Designing a nanobody against a winged helix-turn-helix protein

The target is a winged helix-turn-helix domain-containing protein from Enterobacterales, possibly just one domain of it: MSPIEEIRFGEWRLYPALRLLLHRETAVQLTTRAFDVLLELIRAEGEPLSKDMLLTRVWGNEVVEENNLQAQISAIRRVLGKDRNLIVTEFGHGYRFAGILHHPSSSSSPQASPLVQSSALLTPLLGRG

The starting binder is a 125-residue nanobody: QVQLVESGGGVVQPGRSLRLSCAASGSVSRIVLMGWYRQAPGKQRELVASIIIVLGRTNYADSVKGRFTISRDNSKNTMYLQMNSLKPEDTAVYYCYAFAIYRDPGGDYETETYWGQGTQVTVSS

Predicted structure:
Amino acid sequence: MSPIEEIRFGEWRLYPALRLLLHRETAVQLTTRAFDVLLELIRAEGEPLSKDMLLTRVWGNEVVEENNLQAQISAIRRVLGKDRNLIVTEFGHGYRFAGILHHPSSSSSPQASPLVQSSALLTPLLGRG
Amino acid sequence: QVQLVESGGGVVQPGRSLRLSCAASGSVSRIVLMGWYRQAPGKQRELVASIIIVLGRTNYADSVKGRFTISRDNSKNTMYLQMNSLKPEDTAVYYCYAFAIYRDPGGDYETETYWGQGTQVTVSS
């Protein structure tokens, strides 16, 4: 079995395939939409995502108001508590995730190559061996 | 150590229903999520449905939304998958799955996954 993808930041662990967010060892409540918004921001790896891009990626072709996205951002920030500043509002542009992401299985081995790192993250089967 | 035992698989015609059960035993207090994966011949194992134990929050693959329902009886440590409107595409071995987290003696958090032996579901005329 392949290991389940884990994304770590601070004392948080996020498991995209399981749709699970943990603070330390405790499962934390997020709605489906809030989880999707958080995951999109995390996968952008610090790049800002515009409000329109987030609306399209999370709600697809649904016609929704920007208030819905703002409500999800507020819900995520409330859940993060003291770590709410990990979700940064980019004034006039959207939102980004400002946290430092860590690989869960090692004590931070350096990357073998920057070029391989970029490609490998987008094609997960390359690292199976 | 956690043991997972599935039951309820079988052969049914398209459009019919089946209900799968998964009984968990052993050190179940560390389980944070249970769910069902399936694997059709020649395909990768895929998550079908899951439930976060303490929160009761469910999640479903798009291919089964509206047709499958996951539920849990906390008093029996038993999880169920109600599968309605079955299609030939649902034919697969279905595996019960549990995900646990606990703190090791060194202060780190460790994860553990547990799998059942699988139960065959076949949808054919």
């Amino acid at each position: 079995m392949s290991p389940i993808e884990e994304i770590r930041f601070g004392e948080w662990r996020l498991y995209p395939a399981l749709r699970l967010l943990l603070h330390r060892e405790t499962a934390v409540q997020l709605t489906t939409r809030a989880f999707d918004v958080l995951l999109e921001l995390i996968r952008a790896e610090g790049e800002p995502l515009s409000k329109d891009m987030l609306l399209t990626r999370v709600w697809g072709n649904e016609v929704v108001e920007e208030n819905n996205l703002q409500a999800q951002i507020s819900a995520i920030r409330r859940v993060l508590g003291k770590d709410r500043n990990l979700i940064v509002t980019e004034f006039g542009h959207g939102y980004r995730f400002a946290g430092i992401l860590h690989h869960p299985s090692s004590s931070s081995s350096p990357q073998a190559s920057p070029l391989v790192q970029s490609s490998a993250l987008l094609t997960p089967l390359l690292g199976r061996g | 150590q956690v043991q997972l035992v599935e039951s309820g698989g079988g052969v049914v015609q398209p459009g019919r229903s089946l209900r799968l059960s998964c009984a968990a035993s052993g050190s179940v207090s560390r389980i944070v999520l249970m769910g069902w994966y399936r694997q059709a011949p020649g395909k990768q194992r895929e998550l079908v449905a899951s439930i976060i134990i303490v929160l009761g929050r469910t999640n479903y693959a798009d291919s089964v939304k509206g047709r499958f329902t996951i539920s849990r009886d906390n008093s029996k440590n038993t999880m169920y998958l109600q599968m309605n409107s079955l299609k030939p595409e649902d034919t697969a071995v279905y595996y019960c799955y549990a995900f646990a987290i606990y703190r090791d003696p060194g202060g780190d958090y460790e994860t553990e996954t547990y799998w059942g032996q699988g139960t065959q579901v076949t949808v054919s005329s």

The target site includes nonpolar M1 and I4 in a loop, A17 and L18 in a helix, and Y15 and L20 in strands, along with charged R13, R24 and E25. Below, residues belong to the binder unless marked as the target's, and numbering is sequential, following no antibody scheme.

All structures and effects on binding are a model's plausible guesses, and none has been measured. Each mutant is made from and compared with the reference, the best design so far.

Mutant 1. L33 in CDR1 and F99 in CDR3 both touch target L18 and L20, and F99 also meets target Y15. Do L33->M and F99->E reduce affinity?

Prediction: Yes, affinity seems to fall sharply. In a different pose, M33 touches target L20 and L22, while E99 meets target A27 and hydrogen-bonds to target Q29. A charge probably suits the nonpolar patch poorly, though neither change is isolated.

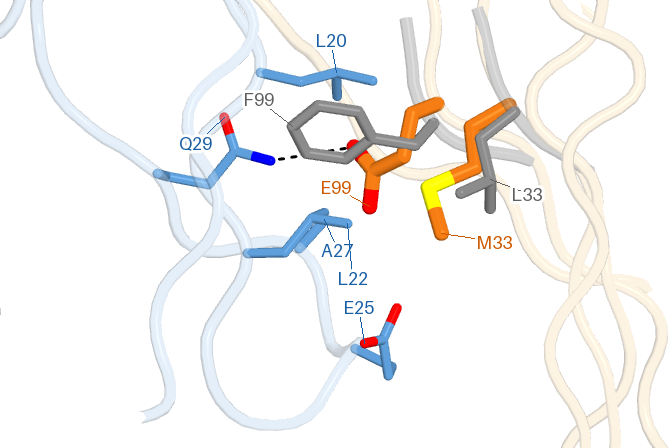
F99->E and L33->M near target L20, L22, A27 and Q29, with old side chains gray, new ones orange and target residues blue. Only one of the repeated predictions is pictured each time, with dashes for its possible hydrogen bonds; the text goes by what most predictions agree on, which may be fewer bonds.

Mutant 2. In CDR3, Y109 lies against target R24 and E25, its backbone hydrogen-bonded to target R13. T111 grazes target E6, R13 and Y15. Is Y109->N with T111->R an upgrade or a downgrade?

Prediction: A downgrade. The binder docks differently, with N109 at target T32 and R111 bonding to the backbone of target R19, L30 and T31. Arginine may fit poorly beside positive target R13, although it ends up near another like charge, target R19.

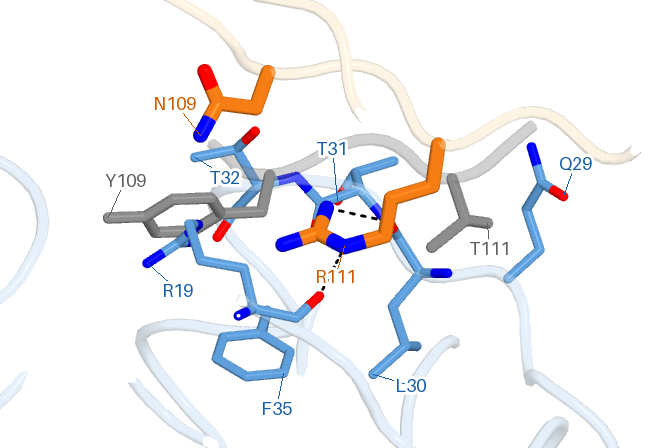
T111->R and Y109->N with target R19, Q29, L30, T31, T32 and F35.

Mutant 3. F99 rests on target Y15, L18 and L20. After F99->A, does the nanobody bind more or less avidly?

Prediction: Far less avidly, it seems. No reliable pose emerges. A methyl group is probably too small to cover this hydrophobic patch.

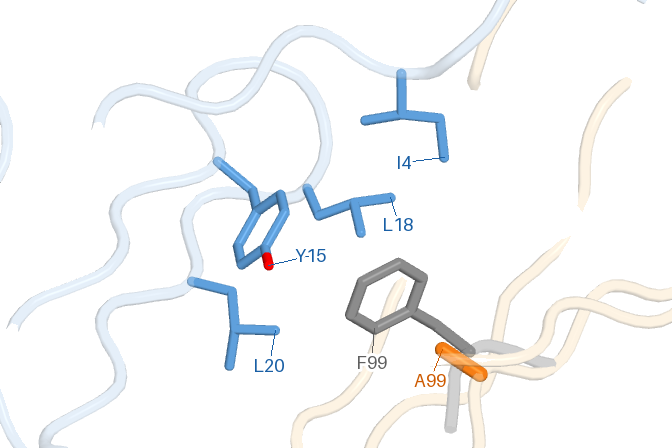
F99->A overlaid on the earlier pose, with target I4, Y15, L18 and L20.

Mutant 4. F99 covers that same patch, while I101 in CDR3 touches target L22 and E25. Good or bad for binding: F99->N with I101->M?

Prediction: Bad. In another pose, N99 only brushes target A27 and Q29, and M101 meets target R19. Losing hydrophobic bulk at 99 is a plausible cause, though I101->M may contribute.

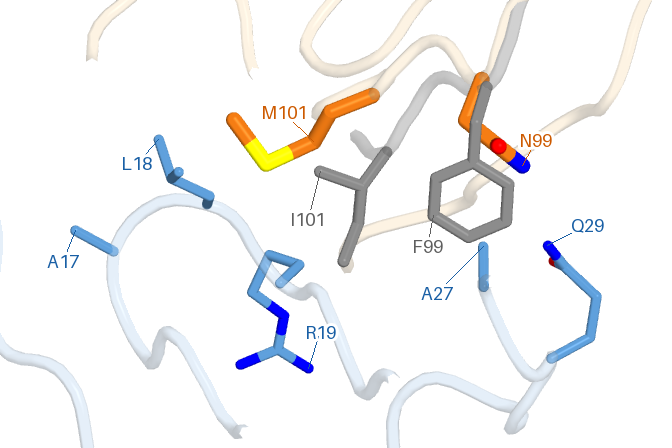
F99->N and I101->M with target R19, A27 and Q29.

Mutant 5. L33 contacts target L18 and L20, and S50 in CDR2 just reaches target L18. Is binding diminished by L33->R with S50->N?

Prediction: Yes, greatly diminished. The binder cannot be placed with confidence. Larger, polar side chains may crowd the target's leucines.

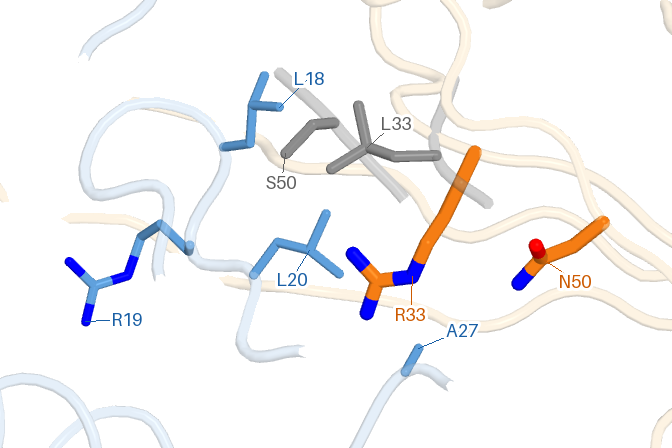
L33->R and S50->N with target L18, R19, L20 and A27.

Mutant 6. L33 sits on those leucines, and Y109 on target R13, R24 and E25. True or false: with L33->I and Y109->I, the nanobody no longer binds as well as the reference.

Prediction: True, it binds much less well. There is no dependable pose, so contacts cannot explain the loss.

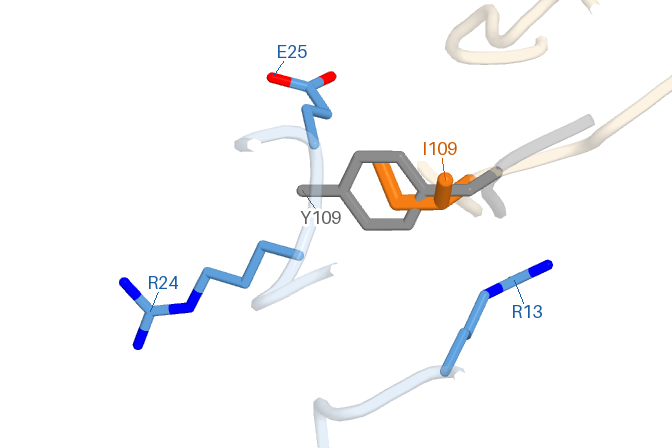
Y109->I with target R13, R24 and E25.

Mutant 7. The reference is still the starting design, with F99 against target Y15, L18 and L20. Does F99->L reduce affinity?

Prediction: No, affinity seems to increase, and this becomes the reference. L99 keeps target Y15. V32 gains target L22, Y37 gains target I4, and N59 bonds to the backbone of target A17, while CDR2 releases target V28, T31 and T32. Leucine probably retains enough hydrophobic bulk while letting its neighbors settle closer.

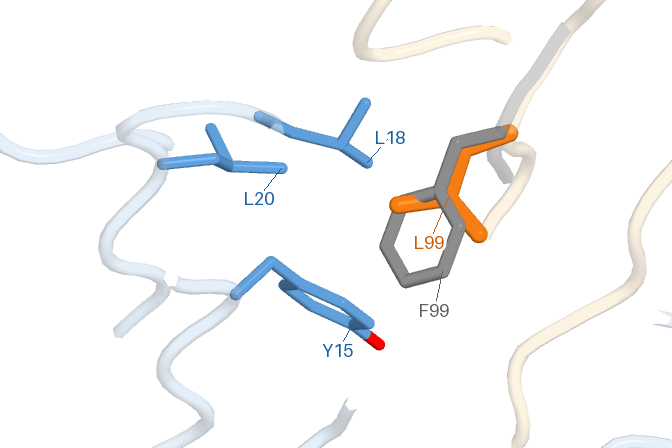
F99->L with target Y15, L18 and L20.

Mutant 8. I101 now touches target E25, and Y109 still meets target R13, R24 and E25. Is I101->L with Y109->P an upgrade or a downgrade?

Prediction: A large downgrade. The pose shifts, with L101 on target L22 and E25. P109 keeps the backbone bond but loses target R24, and V32 loses target L22. A new salt bridge from R103 to target E25 apparently cannot compensate.

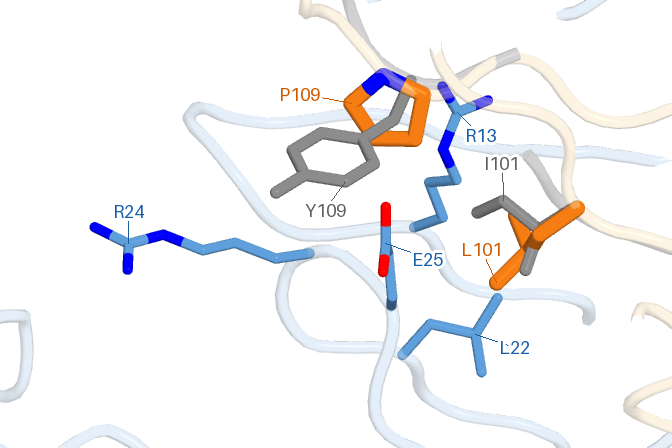
Y109->P and I101->L with target R13, L22, R24 and E25.

Mutant 9. Y109 starts with those same contacts. After Y109->P alone, does the nanobody bind more or less avidly?

Prediction: Less avidly, it seems. The same contacts with target R24 and L22 disappear, perhaps outweighing the R103 salt bridge that forms again. The milder loss suggests that I101->L adds harm in mutant 8.

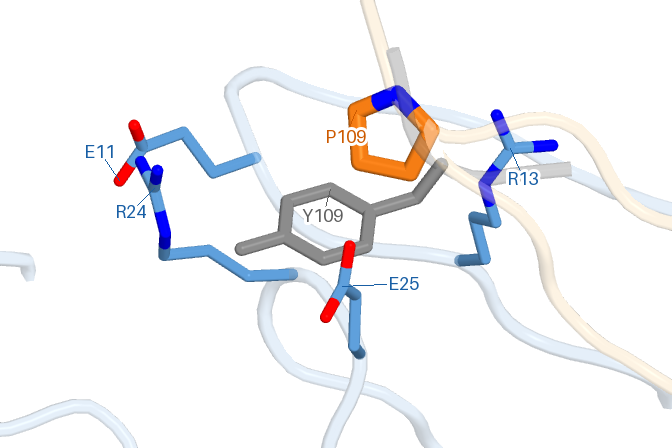
Y109->P with target E11, R13, R24 and E25.

Mutant 10. L33 leans on target L18 and L20, and I101 on target E25. Good or bad for binding: L33->G with I101->L?

Prediction: Good, and both changes enter the reference. G33 hardly reaches target L18, and L101 stays on target E25. L47 now touches target A17, while S50 bonds to that residue's backbone in place of N59 and meets target L18. V32 loses target L22. Removing the side chain at 33 may let this face approach more closely, though the credit cannot be divided.

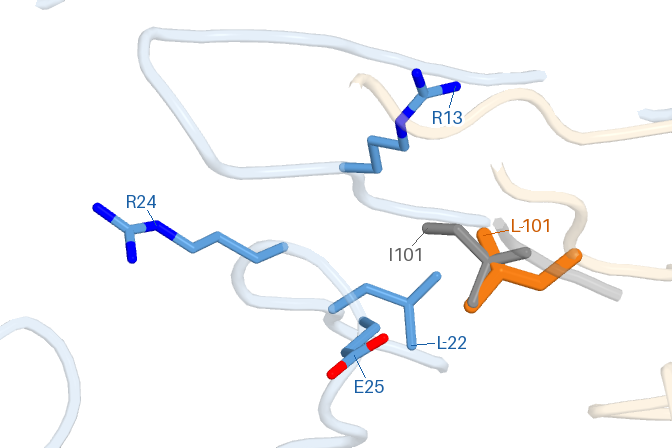
I101->L with target R13, L22, R24 and E25.

Mutant 11. R57 in CDR2 bonds to the backbone of target L30. Y109 keeps its earlier contacts and now also hydrogen-bonds to target E25. Is binding diminished by R57->N with Y109->P?

Prediction: No, it is enhanced, and both changes carry forward. In a shifted pose, N57 hydrogen-bonds to target Q29, P109 holds target R13, R24 and E25, and R103 touches target E25. Since proline is unfavorable in mutant 9, either N57 outweighs its cost or the altered background accommodates it.

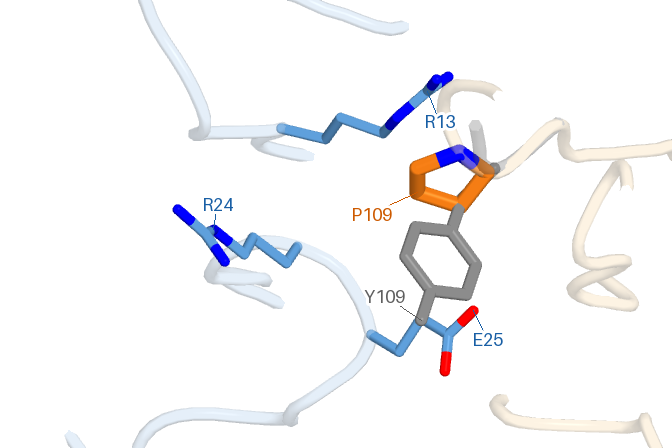
Y109->P with target R13, R24 and E25.

Mutant 12. L101 touches target E25. T113 in CDR3 touches target P3 and I4, bonding to the latter's backbone. True or false: with L101->I and T113->Q, binding falls short of the reference.

Prediction: False, it binds about as well, and the reference stays. I101 keeps target E25, and Q113 keeps target P3 and the backbone bond. The pose shifts, with gains and losses elsewhere that seem to cancel.

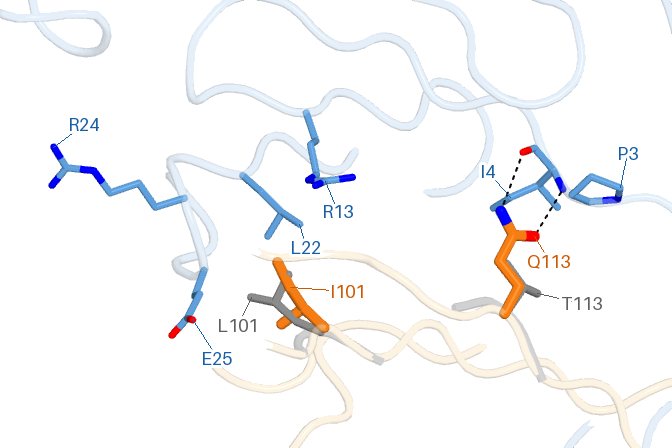
T113->Q and L101->I with target P3, I4, L22 and E25.

Mutant 13. I52 in CDR2 touches target L20, while D108 in CDR3 has no lasting contact. Do I52->V and D108->E reduce affinity?

Prediction: No, affinity seems to increase, and this becomes the reference. As the pose adjusts, V52 meets target L18 and L20, and E108 forms a salt bridge with target R24, although R103 also nears that positive charge. The smaller valine may fit more snugly and the longer glutamate reach farther, but neither is tested alone.

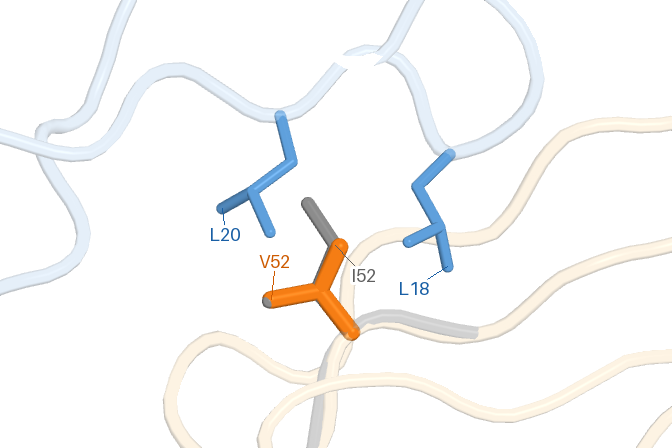
I52->V with target L18 and L20.

Mutant 14. N59 in CDR2 bonds to the backbone of target A17 and touches target R19. Y97 in CDR3 covers target I4 and L18. Is N59->H with Y97->F an upgrade or a downgrade?

Prediction: Neither; a sideways move that leaves the reference in place. H59 keeps target R19 but loses the bond, while Y37 gains target A17. F97 keeps both contacts, suggesting that the ring matters more than its hydroxyl.

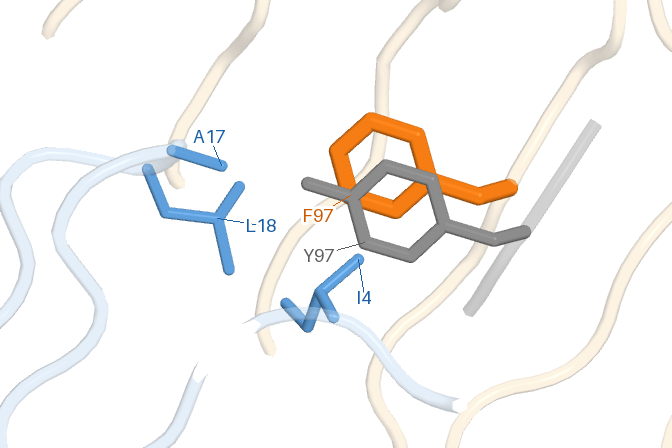
Y97->F with target I4, A17 and L18.

Mutant 15. V52 rests on target L18 and L20, and L101 on target E25. After V52->W and L101->N, does the nanobody bind more or less avidly?

Prediction: Far less avidly, so neither change is kept. W52 meets target L20, A27 and V28, and N101 bonds to the backbone of target E25. In the shifted pose, S50 loses its bond to target A17, and L99 loses target I4 and L18. Tryptophan may wedge the surfaces apart, though L101->N could share the blame.

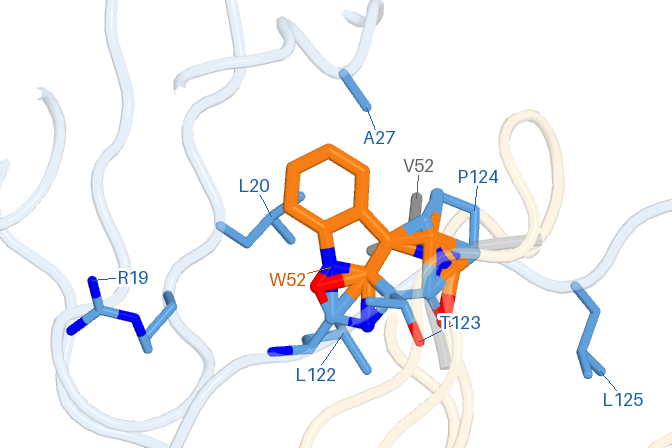
V52->W with target R19, L20, A27 and L122 through L125.

The best design overall is mutant 13, predicted to bind far better than the start. It carries L33->G, I52->V, R57->N, F99->L, I101->L, D108->E and Y109->P: QVQLVESGGGVVQPGRSLRLSCAASGSVSRIVGMGWYRQAPGKQRELVASIVIVLGNTNYADSVKGRFTISRDNSKNTMYLQMNSLKPEDTAVYYCYALALYRDPGGEPETETYWGQGTQVTVSS

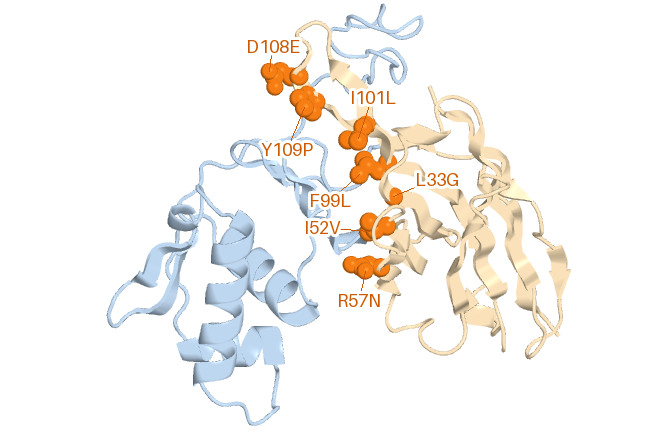
The whole final complex, with the target pale blue, the binder pale orange and side chains that differ from the start as orange spheres.

The predictions favor a closely fitting hydrophobic center: leucine at 99 against target I4, Y15 and L18, an aromatic ring at 97, and compact residues at 33 and 52. Only F99->L is shown to help on its own. Framework Y37, R45, Y95 and W115 cover the target's N-terminal stretch, while polar S50, N59 and T113 hydrogen-bond to its backbone and N57 to target Q29.

Around that center, the favored design pairs opposite charges: E108 with target R24, E110 with target R13, and R30 and R103 with target E25. Position 109 supplies a backbone bond to target R13, with proline's value apparently depending on its surroundings. The predictions argue against tiny, polar or charged residues at 99 and, less certainly because the changes come in pairs, against arginine at 33 or 111 and tryptophan at 52.